A nanobody against a bacterial SRPBCC family protein

The site on this bacterial SRPBCC family protein posed a problem of mixed chemistry. Its loops and helices placed aliphatic side chains, which favor burial, beside charged groups and exposed backbone, which give up water readily only in exchange for a polar partner. A nanobody had to accommodate both.

Target sequence: MLKVFVSSVIPAPADQVWAIVRDFNDMPSWHPIVTRSTIEGGKASDCIGCIRSLTLADGVKVREQLLSLSDYDYNFSYCILESGLDVENYVAKVEFTPVTDSDHTFGRWSVEFDTPPGKEQEMADIISRTVFQDGFDALKKHFQARD

Starting nanobody: QVQLVESGGGLVQAGDSLRLSCAASGRTVFTLADGWFRQALGKEREFVAVIILKDDETYYTDSVKGRFTISRDNAKNTVYLQMNSLKPEDTAVYYCARSLSDIGDISDFEGYVDYWGQGTQVTVSS

Predicted structure:
């Protein structure tokens, strides 16, 4: 069982950051790795148990299921059901906490997963950088482009 | 380890065209950008072109705009550089480059490169 954790401070109020990230189906609008997302079966994107079918920029497909969502606590969790990636038992959580003295946001993105033997470091590095850190950096750019 | 392998280089006359190809020797996932750099004898390596995979936007150094076209085939995981109206000053070793990072500023692309090719020589005679 591998664990990956990335944190970042986003220069915007937590309710504004959450308003972008909370839509499970809207990942293409903010995350650089995702080009397309659809919710299977016509379910609402905030329905627990709904499945997003993602297409990544390089054509890789990923199916992810929403496990929990709290608008009060600014967090959600999800798992991978099926993907073109070398991961198994993948469960992740995204959460945001206000930084009260700056009115910025402390973001945390974590995951636990298994890989085939010998791919542990490669996959952990890619997830931490390309998925988690790049996602936070994209959110920072979004709010830095505002006055 | 993944290695990028260029092909399609060679010796041509000014005004000719060449098409460079770049493929990976192993599997890569999470590619966000593919690009080309070149290094002329005695000079520093310089940026030529990049394609951003999410939106297919392309960027070029000024000296090649309108003559060179970068493209990518996601199914083959291969990036191309079509070089038209070649000039002697285009003579260089051409390197393909692949990034798994989102590129904030195109001028910084070299710092985001995760995989480099070994290079292919392009020589343009007068």
């Amino acid at each position: 069982m591998l664990k990956v954790f990335v944190s970042s401070v986003i220069p915007a109020p937590a309710d504004q950051v959450w308003a972008i990230v909370r839509d499970f189906n809207d990942m293409p609008s903010w995350h650089p790795i995702v080009t397309r997302s659809t919710i299977e079966g016509g379910k609402a994107s905030d329905c627990i148990g709904c499945i997003r079918s993602l297409t990544l920029a390089d054509g890789v497909k990923v199916r992810e299921q929403l496990l929990s969502l709290s608008d009060y606590d600014y967090n959600f969790s999800y798992c991978i059901l099926e993907s073109g990636l070398d991961v198994e038992n993948y469960v992740a959580k995204v959460e945001f906490t206000p930084v009260t003295d700056s009115d910025h946001t402390f973001g945390r993105w974590s995951v636990e997963f298994d890989t085939p033997p010998g791919k542990e470091q490669e996959m952990a590095d890619i997830i931490s950088r390309t998925v988690f850190q790049d996602g936070f950096d994209a959110l920072k750019k979004h709010f830095q482009a505002r006055d | 380890q993944v290695q990028l392998v260029e092909s399609g280089g060679g010796l041509v006359q000014a005004g000719d065209s060449l098409r460079l190809s770049c493929a990976a020797s192993g599997r890569t996932v999470f590619t966000l950008a593919d690009g080309w750099f070149r290094q002329a004898l005695g000079k520093e390596r310089e940026f030529v072109a990049v394609i951003i995979l999410k939106d297919d936007e392309t960027y070029y150094t000024d000296s090649v705009k309108g003559r060179f076209t970068i493209s990518r085939d996601n199914a083959k995981n291969t990036v191309y550089l079509q070089m038209n109206s070649l000039k002697p000053e285009d003579t260089a070793v051409y390197y393909c480059a692949r990034s798994l990072s989102d590129i904030g500023d195109i001028s910084d692309f070299e710092g985001y490169v995760d995989y480099w090719g070994q290079g292919t020589q392009v020589t343009v005679s007068s």

Residues are numbered sequentially along each chain, without an antibody numbering scheme. All structures and outcomes were computed, and none was measured.

In the starting model, the binder's CDR1 lay against aliphatic residues, CDR2 met the target around P32 and A57, and CDR3 ran along the helical stretch from I126 to K141. Each candidate was made from the best design so far, the incumbent, and compared with it.

1. The predicted effect of F30V was strongly unfavorable for binding. In CDR1, F30 had nestled among target I33, L56, L85, I126, T130 and V131, its backbone hydrogen-bonded to D58. Valine reached only I33 and L56, and binder N74 lost its hydrogen bond to the backbone of target A57. Although binder V29 now touched target I126, the smaller side chain apparently left a hydrophobic pocket underfilled.

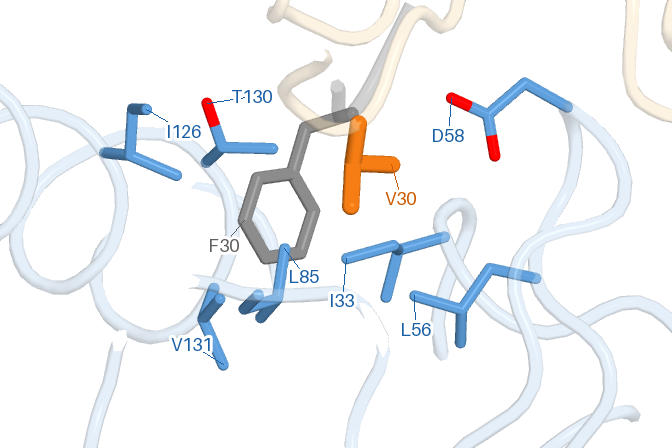
F30V, with the old side chain gray, the new one orange, and target I33, L56, D58, L85, I126, T130 and V131 blue. The close-ups each come from a single predicted structure, whose polar contacts are dashed; the text counts only contacts that most of the models share.

2. For D102T, computed affinity showed no real departure from the incumbent, which was retained. This CDR3 aspartate had touched target P32 and formed a salt bridge with K141. Threonine gave up both, kept the backbone hydrogen bond to target D134 and added a further bond to that residue, perhaps an even exchange.

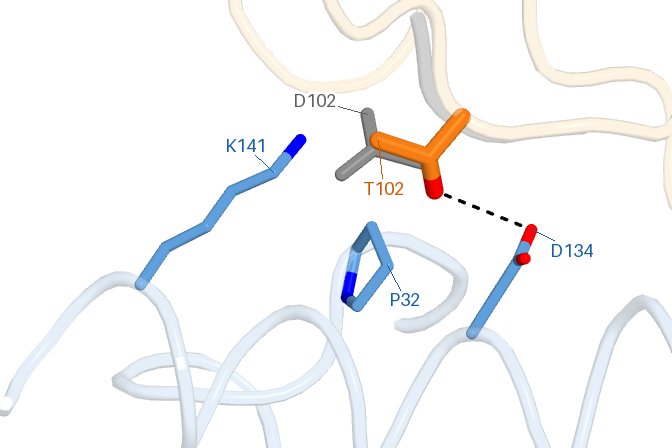
D102T with target P32, D134 and K141.

3. The L53W candidate's modelled engagement with the target faded sharply. In CDR2, leucine had rested against target A57 and D58; with tryptophan, the nanobody could not be placed reliably. The bulky indole may have been awkward there, but no dependable structure showed how.

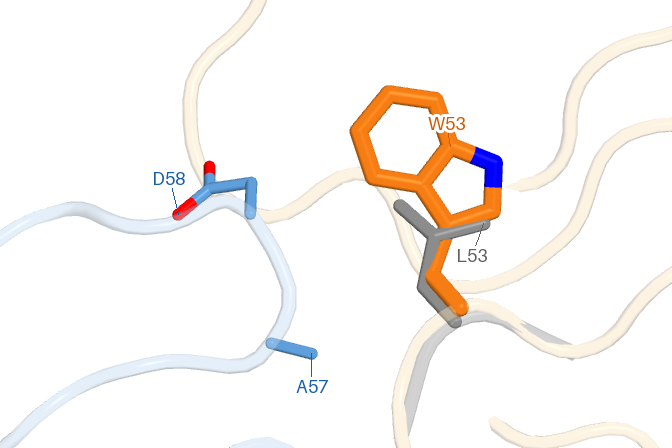
L53W with target A57 and D58.

4. Grafting L32Y/L53W/L100M onto the incumbent loosened its predicted grip. Binder residue 32 moved from target I33 to P32, residue 100 lost its packing against I126, and framework N74 let go of A57 and D58. W53 did lie against A57 and D58 here, so tryptophan was not simply excluded by size. No single replacement could be blamed.

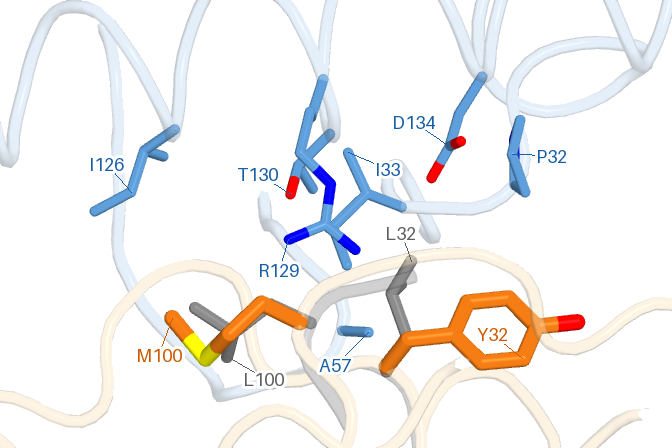
L100M and L32Y with target residues including P32, I33, I126 and T130.

5. Introducing I103E into the binder decreased its predicted affinity. At this CDR3 position, isoleucine and glutamate alike only grazed target K141, and the new carboxylate formed no salt bridge. The contacts did not explain the decline.

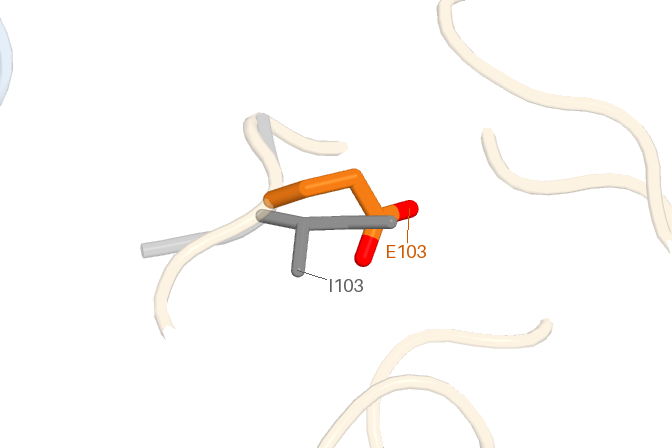
I103E, with no target residue near enough to be drawn.

6. The K54L/D102S candidate was predicted to associate far less readily than the incumbent. In CDR2, K54 had hydrogen-bonded to the backbone of target P28 and H31 while lying against P32 and T35, and binder D102 had paired with target K141. No trustworthy complex emerged. Leucine cannot donate lysine's side-chain hydrogen bonds, a plausible cause, though serine may have contributed.

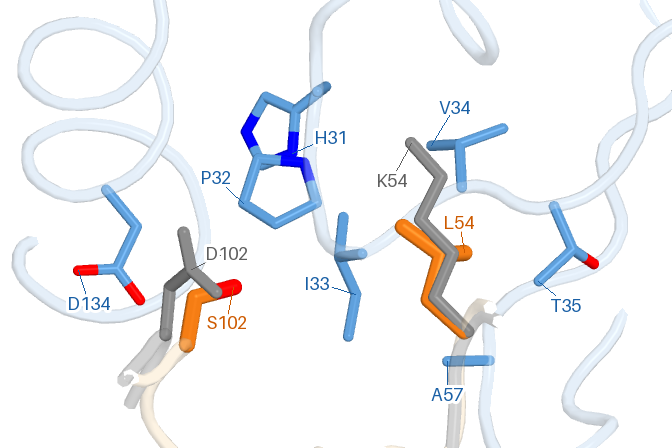
K54L/D102S laid onto the incumbent's pose, with target residues including H31, P32, T35 and D134.

7. K54V, on its own, was strongly unfavorable for predicted binding. The ammonium group that had reached the target backbone was again gone, and again the binding mode was unresolved. With binder D102 untouched, this pointed to a need for lysine's length, its hydrogen bonding, or both.

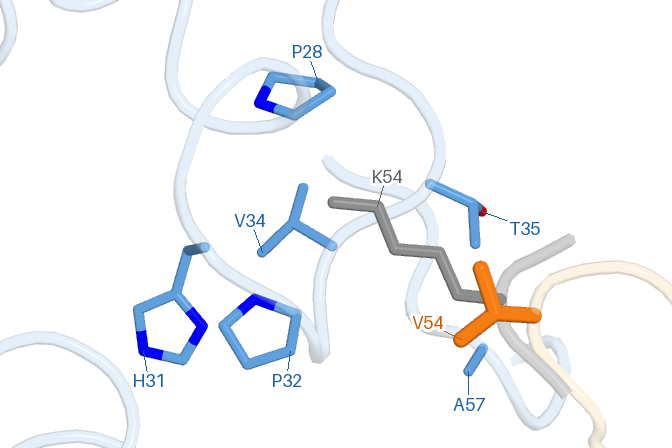
K54V with target P28, H31, P32, V34, T35 and A57.

8. For F30Y/I103E/G104Y, computed affinity declined steeply from the incumbent's. Binder I103 and G104 had only brushed target K141, whereas F30 had occupied the hydrophobic pocket, where a tyrosine hydroxyl could be costly to bury. That reading remained tentative, since the candidate had no reliable placement and I103E had already been unfavorable alone.

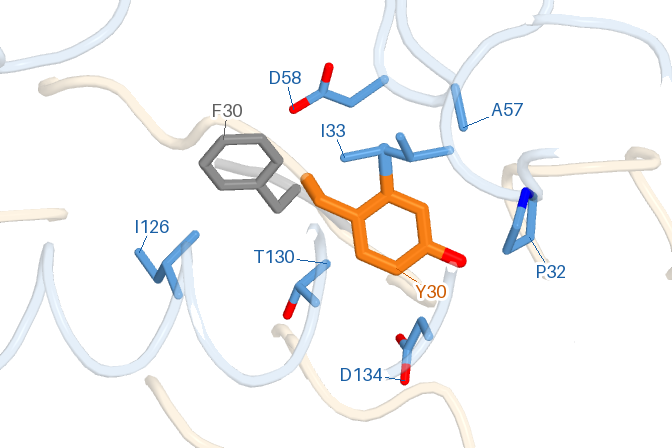
F30Y with target residues including I33, D58, I126 and T130.

9. With F30I, modelled engagement weakened. Isoleucine retained target I33, L56, L85, I126 and T130 but lost V131 and the backbone bond to D58. Binder V29 also left target L85, and binder N74 lost its bond to A57. The order of phenylalanine, then isoleucine, then valine suggested that the pocket rewarded fuller nonpolar filling.

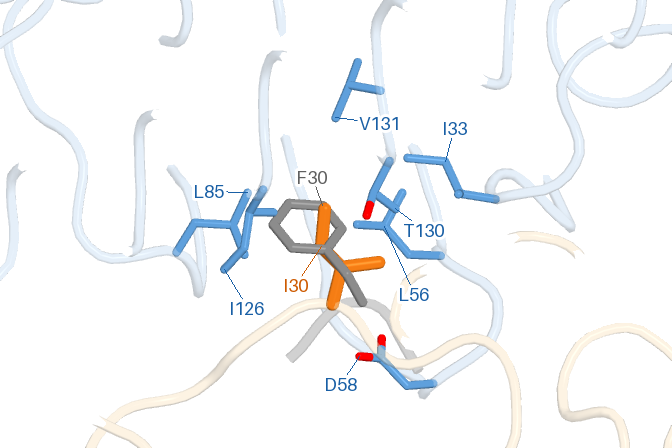
F30I with target I33, L56, D58, L85, I126, T130 and V131.

10. Placing L100I/I103L/G104R on the incumbent slackened its expected hold on the target. I100 kept the backbone bond to target T130 but no longer packed against I126, while L103 and R104 found no lasting partners. The binder's N74 bond to target A57 and its D102 salt bridge to K141 also disappeared. Altered branching at position 100 may have mattered, but was not tested alone.

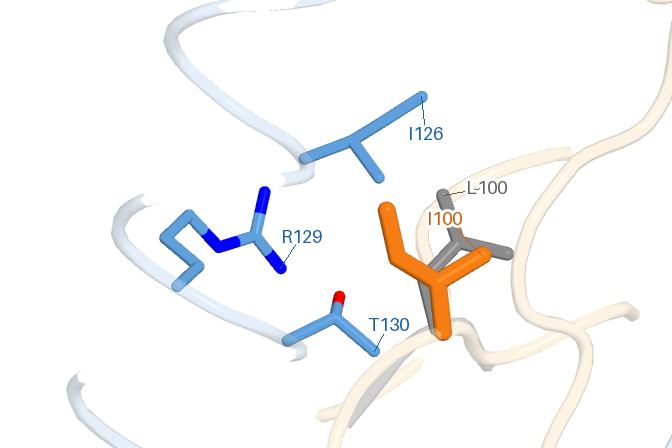
L100I with target I126, R129 and T130.

11. Introducing S101R/G104W increased predicted affinity, and this candidate became the incumbent. Both CDR3 positions had scarcely reached the target. R101 now lay against target R129 and D134, forming a salt bridge with the latter, and W104 covered D137 and K141. The added contact apparently outweighed both the like charge of R129 and the loss of binder D102's salt bridge to K141, although the credit could not be divided between the replacements.

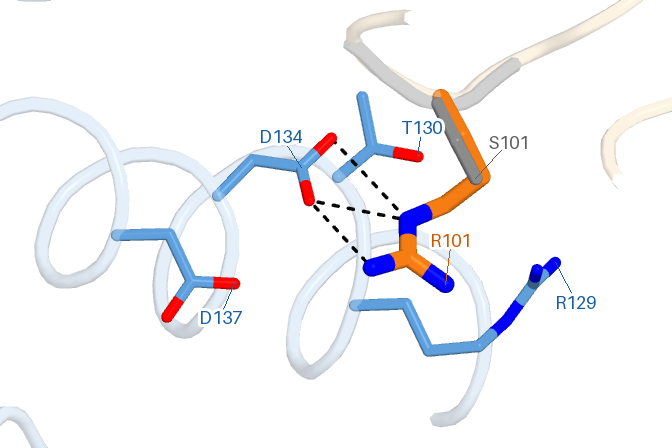
S101R with target R129, T130, D134 and D137.

12. The D102N candidate was predicted to associate more readily than the incumbent, and was carried forward. Asparagine preserved the contact with target P32 and the backbone bond to D134, while binder R101 lost its salt bridge to D134. Contacts alone thus did not account for the gain. Removing a now unpaired negative charge near acidic D134 may have helped.

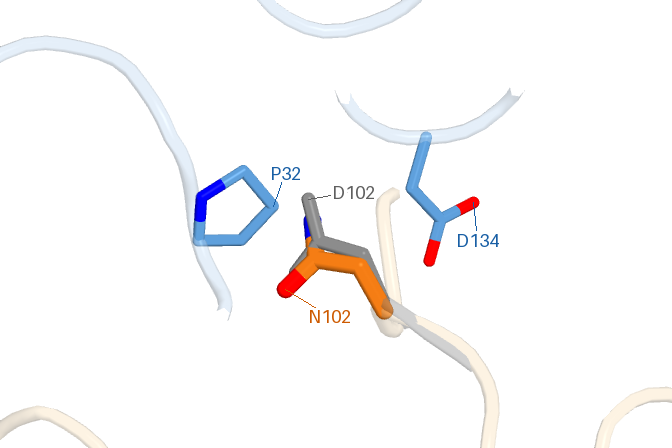
D102N with target P32 and D134.

13. The computed effect of T28N/L32Y/L100S on binding was highly unfavorable. Binder residue 28 lost its faint touch on target D58, and Y32 only skimmed P32 and A57 where leucine had packed against I33. S100 kept the backbone bond to target T130 but lost I126, and binder F30 lost its backbone bond to D58. Reduced nonpolar packing was a plausible, shared cause.

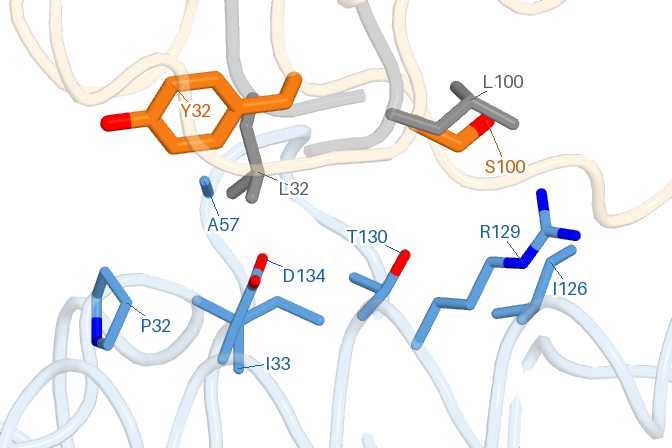
L32Y and L100S with target residues including P32, I33, A57, I126 and T130.

14. For R101K/W104L/D114L, predicted affinity fell far below the incumbent's. R101 had leaned on target R129, W104 had spread across D137, A138 and K141, and D114 had formed a salt bridge with R129. With all three replaced, no credible arrangement was found. Losing both aromatic surface and a charge partner probably undermined CDR3, in unknown proportions.

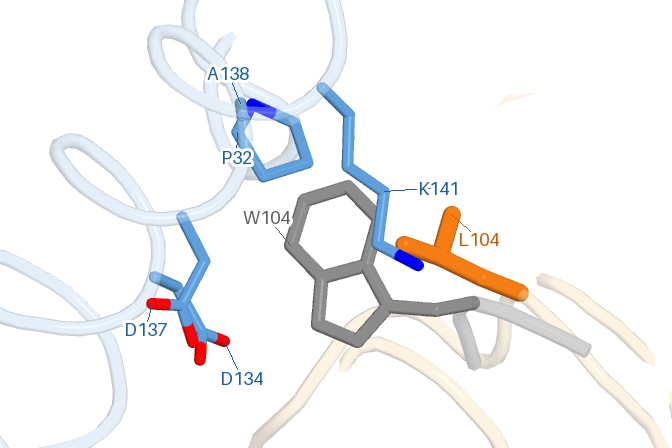
W104L with target P32, D134, D137, A138 and K141.

15. The S99A/I103V/I106V candidate's modelled engagement intensified, and it became the incumbent. None of these CDR3 residues touched the target consistently before or after, but binder L100 gained a backbone hydrogen bond to target R129. The smaller side chains may together have let the loop settle more favorably against the helix.

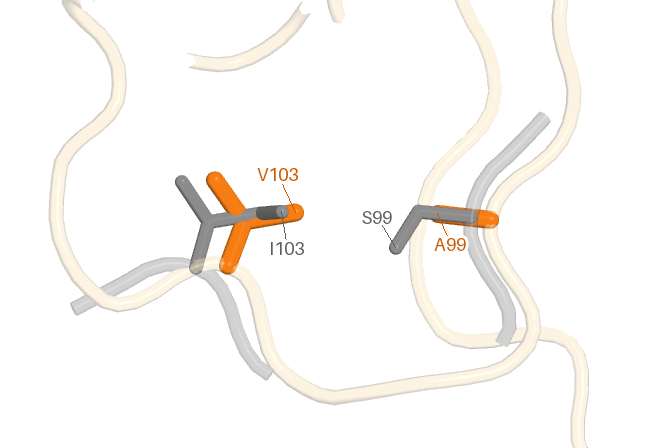
S99A and I103V, with no target residue near enough to be drawn.

The best design overall carried S99A/S101R/D102N/I103V/G104W/I106V, all in CDR3. Its interface was modelled with confidence, and its predicted binding was far better than that of the starting nanobody.

Final nanobody: QVQLVESGGGLVQAGDSLRLSCAASGRTVFTLADGWFRQALGKEREFVAVIILKDDETYYTDSVKGRFTISRDNAKNTVYLQMNSLKPEDTAVYYCARALRNVWDVSDFEGYVDYWGQGTQVTVSS

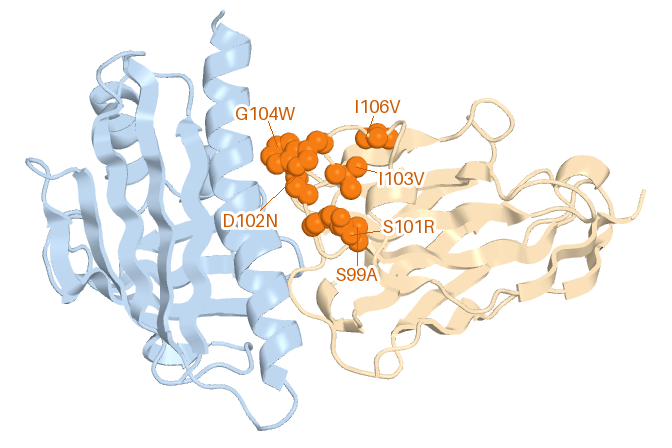
The whole final complex, with the target pale blue, the binder pale orange, and side chains that differ from the start as orange spheres.

For this target, the predictions favored a binder anchored by phenylalanine at position 30, filling the hydrophobic pocket, and lysine at 54, donating hydrogen bonds to the backbone of target P28 and H31. Leucines at binder positions 32, 53 and 100 were best retained, although 32 and 100 were changed only in combinations. Salt bridges from binder R27 to target D86 and from D114 to R129 persisted, as did the bond from N74 to the backbone of A57, but none was tested in isolation.

Along the target helix, the predictions favored arginine at 101 together with tryptophan at 104, neutral asparagine at 102, and, as a group, smaller side chains at 99, 103 and 106. They disfavored smaller aliphatic residues at 30, nonpolar residues at 54, tryptophan at 53 and glutamate at 103.